The site considered here, on a KTSC domain-containing protein from Alteribacter, poses a mixed chemical problem. Acidic and basic side chains lie among exposed leucines, tyrosines and backbone groups, so a binder must cover nonpolar surface while leaving polar groups with partners.

Target sequence: MEMEFVQINDQQVKSLAYDDMNQQLHVRYQNGEYLVYYGVKKADYVALQGTADTAGFIDSKIALDYRSERMN

Starting antibody Fv: VH: EVQLVESGGALVQPGRSLRLSCAASGFTFSSYRMHWVRQAPGKGLEWVSGIFRDGDSTGYADSVKGRFTISRDNAKNSLYLQVNSLRAEDTALYYCVKDSFVKGGSYYYAHYFDYWGQGTLVTVSS VL: DIVMTQFPLSLPVTPGEPASISCRSSQSLGYGNSGRNLDWYLQKPGQSPQLLIYLGSNRYSGVPDRFSGSGSGTDFTLKISRVEAEDVGVYYCMQHLRLPTFGQGTRLEIK

Here is the predicted structure of the unmutated complex.
Amino acid sequence: MEMEFVQINDQQVKSLAYDDMNQQLHVRYQNGEYLVYYGVKKADYVALQGTADTAGFIDSKIALDYRSERMN
Amino acid sequence: EVQLVESGGALVQPGRSLRLSCAASGFTFSSYRMHWVRQAPGKGLEWVSGIFRDGDSTGYADSVKGRFTISRDNAKNSLYLQVNSLRAEDTALYYCVKDSFVKGGSYYYAHYFDYWGQGTLVTVSS
Amino acid sequence: DIVMTQFPLSLPVTPGEPASISCRSSQSLGYGNSGRNLDWYLQKPGQSPQLLIYLGSNRYSGVPDRFSGSGSGTDFTLKISRVEAEDVGVYYCMQHLRLPTFGQGTRLEIK
């Protein structure tokens, strides 16, 4: 599957991509940081898509529950 | 000082059940994922089960799925493992493990298994 | 499941000499060529496991700098630059990209 980043209207998060096959959430931040979160359940990604506060959801749920790597 | 103290291990016959407990102290228990890892005598480490901070999401190794149930009580700072339909191959020392995180940058967190208890021994013998 | 293979399984070492332990995974431990979801543990005789290295190469707090980790993707190495008597025990690699799995362990002994 070709992975496409979706632009996010958020003060901290620039764009997101979700690789459903590998359960990987890709997050590009406005400050240039790029993180990949591993093993992210589809339900948590769906909840992330439905939130009004994208950065807050990532910081309070995704970053604390899922292992990640900084790509840059 | 972080402490994890397991209990509930015993010598039991095959097919019996036990409830393992882990009493946690020295940290905010509800803020961390927790795991059970076991080690059969003279053997290597095997991850058994894990549980998210709020208890809503759990994972199990294939070898225990359907027989073991992980749970937590955040008000009591306690982690549990219900071990049912025990088999000889479940004989092991069962460790309670803290899945910690620290902030390493603006958005980056490092996650790792940093604190392990001393374990509680389950022996399944006919 | 991701299979973790360690070698050697037994490693006798003369004190003061270097040691090297390898770990290979059945699939890449992360996105692209940067996958480093591999941690190293030491279990000293009669003790619980203790964390040495996380994410391939980061030393955990209090771990001496004679321990170093390297590798990415599927091939990882733990090195001890000068083995000391207190380093005796069994070393495990663990992947945590998916449900955690451990290597079989490498027993380091003083000869």

Residues are numbered sequentially along each chain, not by an antibody convention. All structures and outcomes are computed, and none has been checked by experiment. The starting design serves as the current lead until a variant improves on it.

Here heavy Y109R is examined, replacing a CDR-H3 tyrosine that rests against target A63 and L64. Predicted binding is greatly diminished. The arginine forms a salt bridge with target D59 and keeps A63 but leaves L64, suggesting that an exposed ion pair cannot repay the lost aromatic cover.

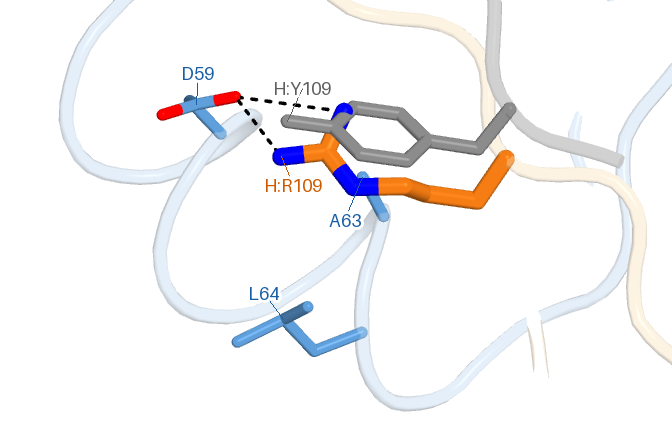
Heavy Y109R beside target D59, A63 and L64, with the old side chain gray, the new one orange and target residues blue. These views use one predicted model apiece and draw its polar contacts as dashes; the discussion ignores those that don't recur across predictions.

Light L29E (CDR-L1) and L55M (CDR-L2) replace leucines that graze target E69 and target R67 and S68, respectively. This variant is predicted to engage the target far less strongly than the current lead. It cannot be placed reliably. Repulsion between the new glutamate and E69 is plausible, but the edits are not separated.

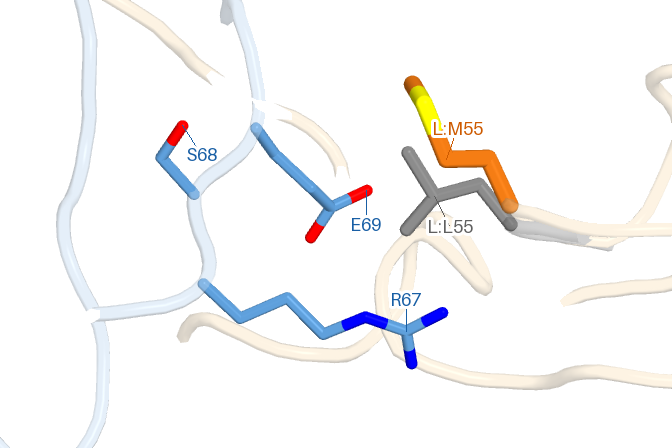
Light L55M near target R67, S68 and E69, with the variant superposed on the lead's pose.

Light G35N adds a side chain in CDR-L1 at the fringe of target E69, while light L97V shortens a CDR-L3 leucine lying against target Y38. Together they are expected to hinder binding severely. No dependable complex emerges; the loop may need glycine's flexibility, or valine may fall short of Y38.

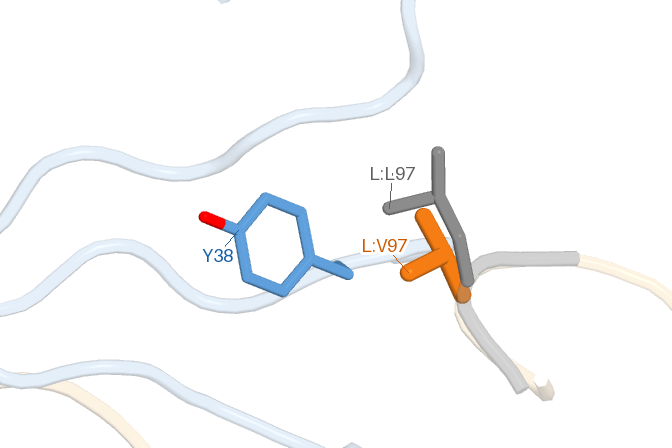
Light L97V beside target Y38, with the variant superposed on the lead's pose.

Heavy Y107R replaces a CDR-H3 tyrosine that hydrogen-bonds to target Q12 and lies against Y29 and E33; light L29T accompanies it near target E69. The model gives essentially unaltered binding. Arginine retains Q12 and Y29 and pairs with E33 and D59, while threonine stays peripheral. Heavy R53 loses its bond to the target S60 backbone, so gains and losses may cancel. The current lead is retained.

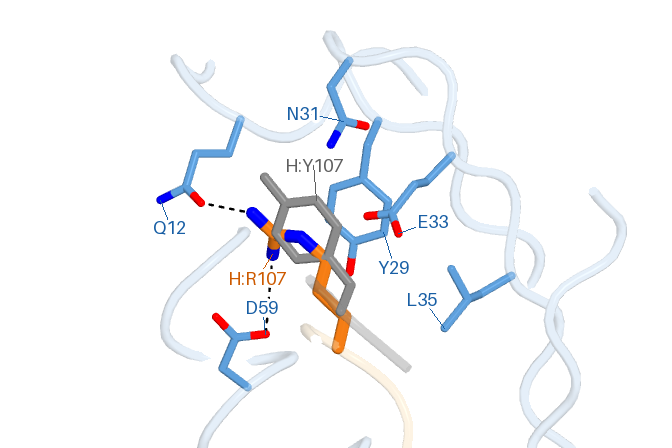
Heavy Y107R among target Q12, Y29, E33 and D59.

Here light L29N and R98K are examined, at the margins of target E69 and of target N22 and Q23, respectively. Predicted binding is diminished. The asparagine makes no lasting contact and the CDR-L3 lysine only brushes target R67. Heavy H111 loses contact with target Y66 and R67, suggesting that peripheral edits can disturb the center.

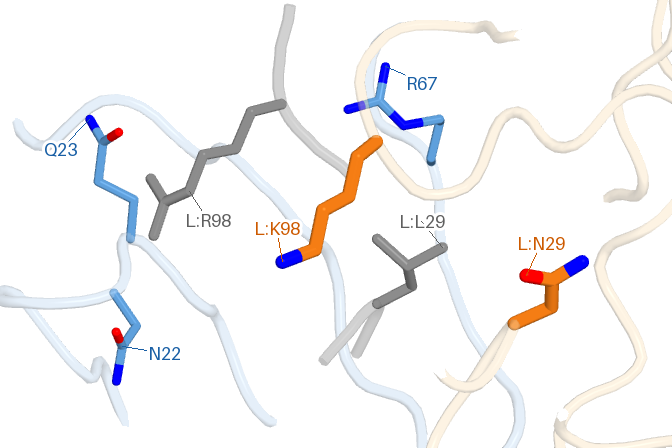
Light R98K and L29N, with target N22, Q23 and R67.

Light N37F replaces a CDR-L1 asparagine that touches target Y38 and hydrogen-bonds to E69. The variant engages the target far less strongly in the model. The ring contacts target Y38, R67, S68 and E69, but the hydrogen bond disappears and heavy Y108 loses its hold on target L35 and E69. A rigid, bulky ring probably crowds this junction.

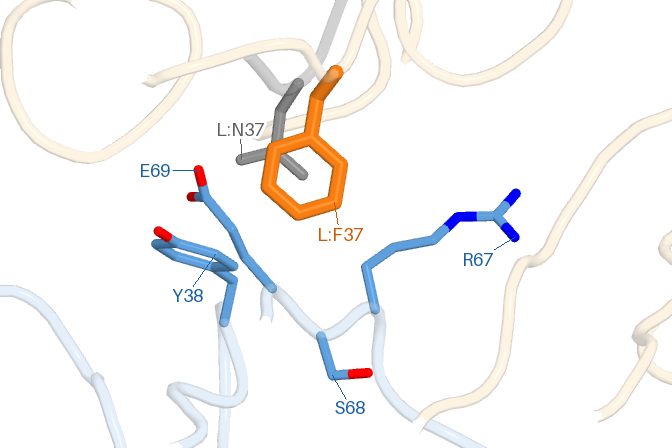
Light N37F against target Y38, R67, S68 and E69.

Heavy Y108K removes the CDR-H3 ring lying on target L35 and E69. It is predicted to hinder binding severely, and the resulting pose is uncertain. Lysine could complement E69 in charge, but probably cannot replace a broad aromatic face against the leucine.

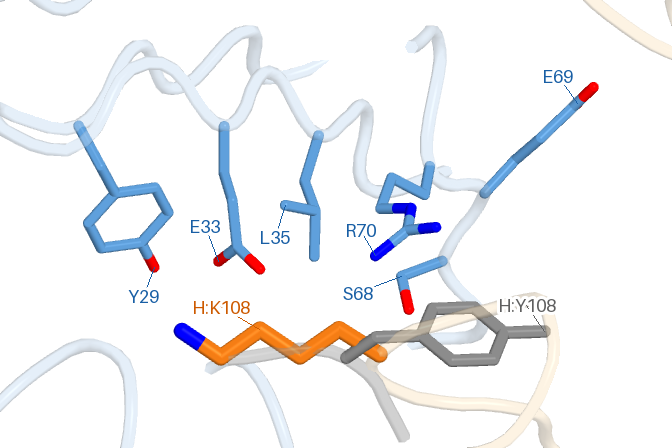
Heavy Y108K near target E33, L35, E69 and R70.

Heavy Y107D and Y109Q replace the tyrosines covering target Q12, Y29 and E33 and target A63 and L64, respectively. The calculation gives heavily impaired binding, without a trustworthy pose. Lost aromatic surface and an aspartate close to target E33 could both contribute.

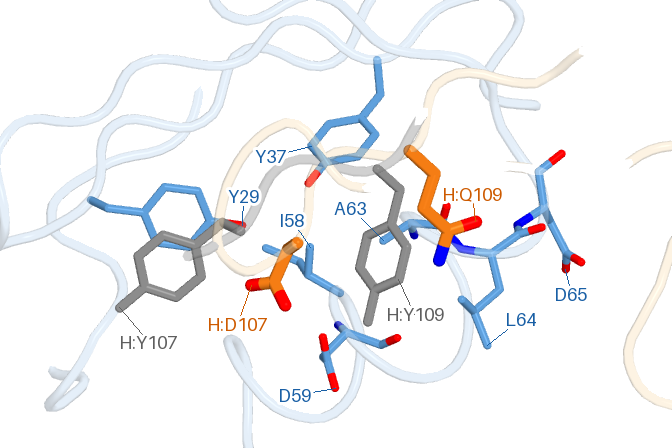
Heavy Y107D and Y109Q near target Y29, D59, A63 and L64, superposed on the lead's pose.

Here heavy G104L and light N37M are examined; the CDR-H3 glycine has no persistent contact, and the asparagine meets target Y38 and E69. Predicted binding is enhanced, and both edits enter the current lead. The backbone of heavy L104 hydrogen-bonds to target R70, which heavy Y108 now also touches. Light M37 lies against target Y38 and R67, perhaps bending to fit where phenylalanine could not, although neither edit can be credited alone.

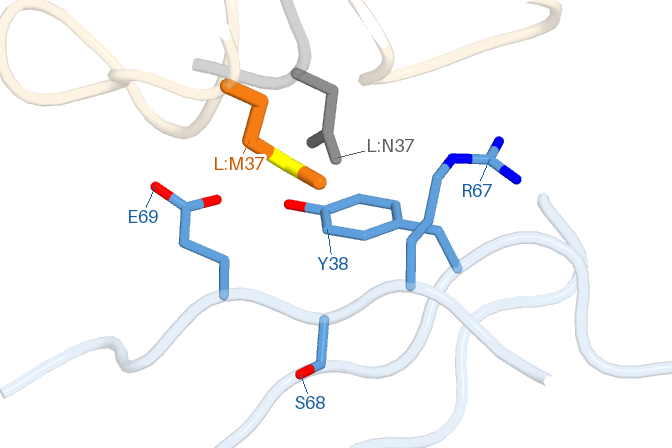
Light N37M beside target Y38, R67, S68 and E69.

Heavy D54E lengthens a CDR-H2 acid close to target D65, and light G30E adds an acid in CDR-L1 at the edge of target E69. This variant is expected to engage far less strongly than the current lead. Neither glutamate finds a steady partner, and heavy H111 loses its bond to the target A63 backbone. Repulsion from the target's acids is a possible cause.

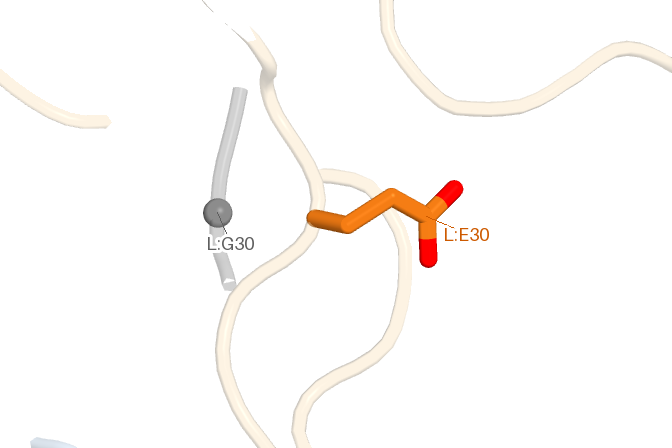
Light G30E, with the lead superposed on the variant's pose and no target residue near enough to draw.

Heavy R33N shortens a CDR-H1 arginine that leans on target D65 and hydrogen-bonds to its backbone. The edit helps binding in the model and is carried forward. Asparagine keeps the backbone bond, heavy H111 regains a bond to the target Y66 backbone, and heavy K103 pairs with target D59. A compact amide apparently suffices, and may also remove unfavorable charge near target R67.

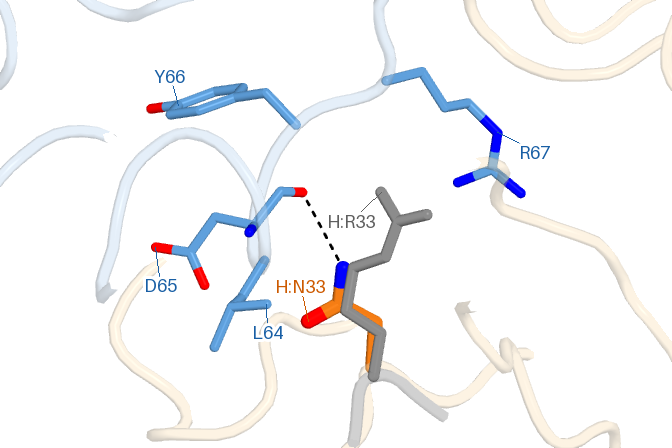
Heavy R33N beside target L64, D65, Y66 and R67.

Light Y31F removes the hydroxyl from a CDR-L1 residue that contacts target H26, V36 and M71 and bonds through its backbone to Y38. The model returns about the same binding, so tyrosine stays. Phenylalanine touches target V36, Y38, E69 and M71, and its backbone bond moves to E69. The ring seems to matter more than the hydroxyl.

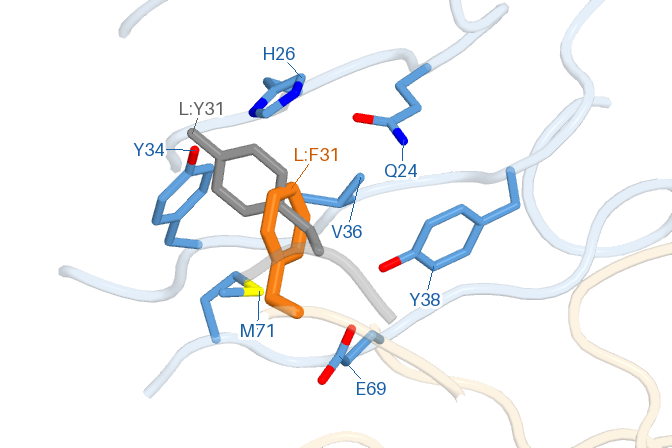
Light Y31F among target H26, V36, Y38, E69 and M71.

Here heavy N33Y is examined, replacing the amide bonded to the target D65 backbone. Predicted binding is greatly diminished. Tyrosine only skims D65, and the heavy H111 bond to target Y66 and heavy K103 pairing with target D59 both vanish. The position appears to need the backbone bond that arginine and asparagine each supply.

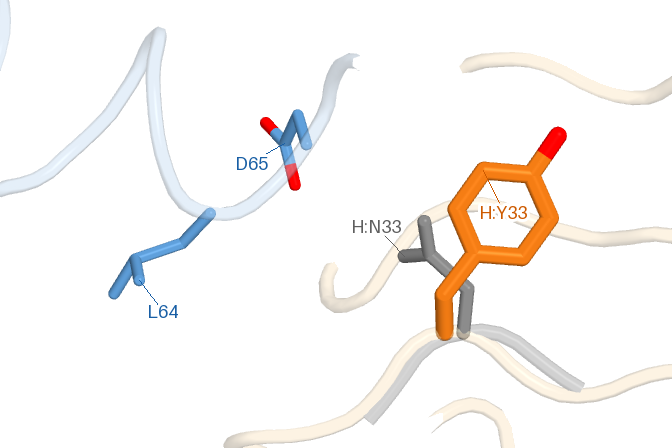
Heavy N33Y near target L64 and D65.

Heavy R53F and H111Q alter two well-connected residues. The CDR-H2 arginine pairs with target D65, touches L64 and bonds to the S60 backbone; the CDR-H3 histidine bonds to the target A63 and Y66 backbones and touches L64 and R67. The variant is computed to engage far less strongly, with no reliable placement. Phenylalanine cannot reproduce arginine's polar bonds, and glutamine lacks histidine's ring, but their shares are unknown.

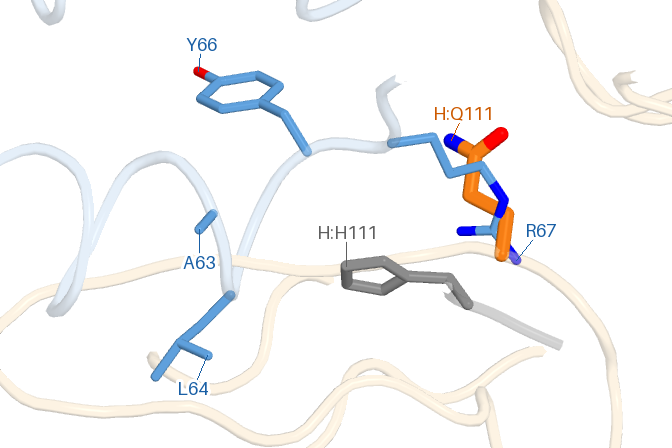
Heavy H111Q near target A63, L64, Y66 and R67, superposed on the lead's pose.

Heavy Y107R, at the tyrosine contacting target Q12 and Y29, is now combined with heavy H111D, at the histidine bonded to the target A63 and Y66 backbones. The pair is expected to hinder binding severely, and the pose is unresolved. Because Y107R was tolerated in an earlier background, suspicion falls on aspartate, which cannot donate hydrogen bonds to backbone carbonyls.

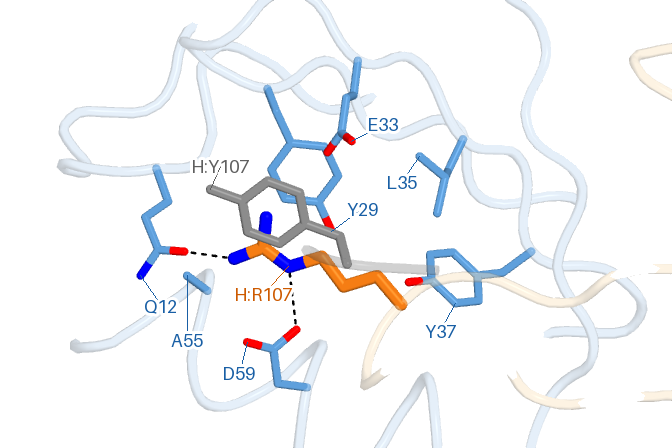
Heavy Y107R near target Q12, Y29, E33 and D59.

Heavy D54N and G105S change residues that lightly touch target K61 and R70, respectively. The model gives improved binding, and both join the current lead. Heavy N54 remains marginal, whereas heavy S105 in CDR-H3 hydrogen-bonds to target E33, as does the heavy Y107 backbone. These bonds may outweigh the lost pairing of heavy K103 with target D59, though removing an acid near target D65 could also help.

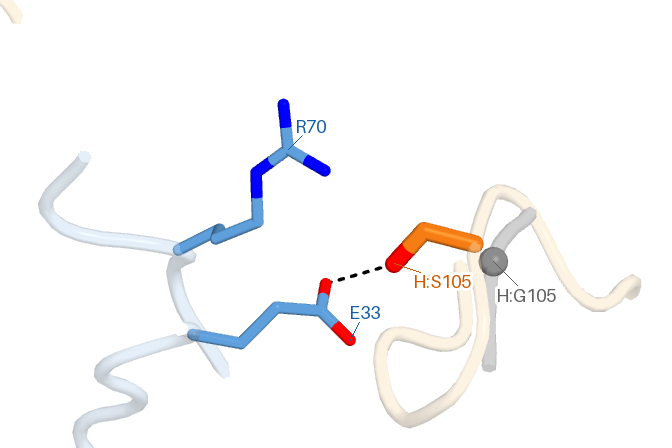
Heavy G105S with target E33 and R70.

Here heavy R53T and D99W are examined, removing the arginine that meets target S60, L64 and D65 and a CDR-H3 aspartate paired with target R67. Predicted binding is greatly diminished, and no credible pose is found. Neither replacement can form the original salt bridge, and tryptophan may also crowd the interface.

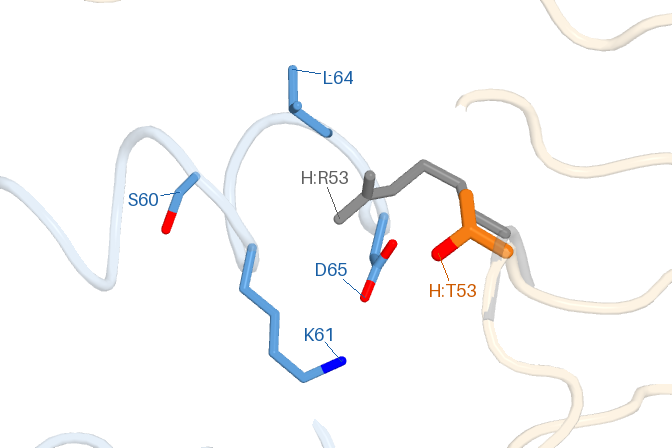
Heavy R53T near target S60, K61, L64 and D65, superposed on the lead's pose.

The best design carries heavy R33N, D54N, G104L and G105S with light N37M. It is predicted to bind far better than the starting design, and its interface is modelled with confidence.

Final sequence: VH: EVQLVESGGALVQPGRSLRLSCAASGFTFSSYNMHWVRQAPGKGLEWVSGIFRNGDSTGYADSVKGRFTISRDNAKNSLYLQVNSLRAEDTALYYCVKDSFVKLSSYYYAHYFDYWGQGTLVTVSS VL: DIVMTQFPLSLPVTPGEPASISCRSSQSLGYGNSGRMLDWYLQKPGQSPQLLIYLGSNRYSGVPDRFSGSGSGTDFTLKISRVEAEDVGVYYCMQHLRLPTFGQGTRLEIK

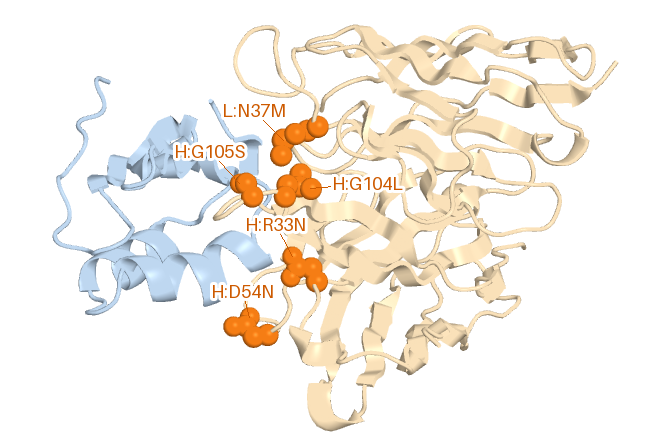
The final complex, with the target pale blue, the binder pale orange and side chains that differ from the start as orange spheres.

The predictions favor a binder that grips target A63 through R70 with both aromatic surface and hydrogen bonds. Heavy Y108 and Y109 cover target L35 and L64, supported by heavy F101 at L64 and heavy F52 at D65 and Y66. A small amide at heavy 33 and histidine at heavy 111 suit the exposed target backbone. Heavy R53 and D99 supply countercharges to target D65 and R67, although their edits, like those of H111, were tried only in pairs.

Around this core, the models favor a small hydrogen-bond donor at heavy 105 for target E33 and flexible methionine at light 37 for target Y38, each adopted alongside another edit. Light L97 also covers Y38, light 31 accepts tyrosine or phenylalanine, and heavy 107 can tolerate arginine. They disfavor trading the rings at heavy 108 or 109 for positive charge, placing aromatic bulk at heavy 33 or light 37, and, less certainly, adding acids near target E33, D65 or E69.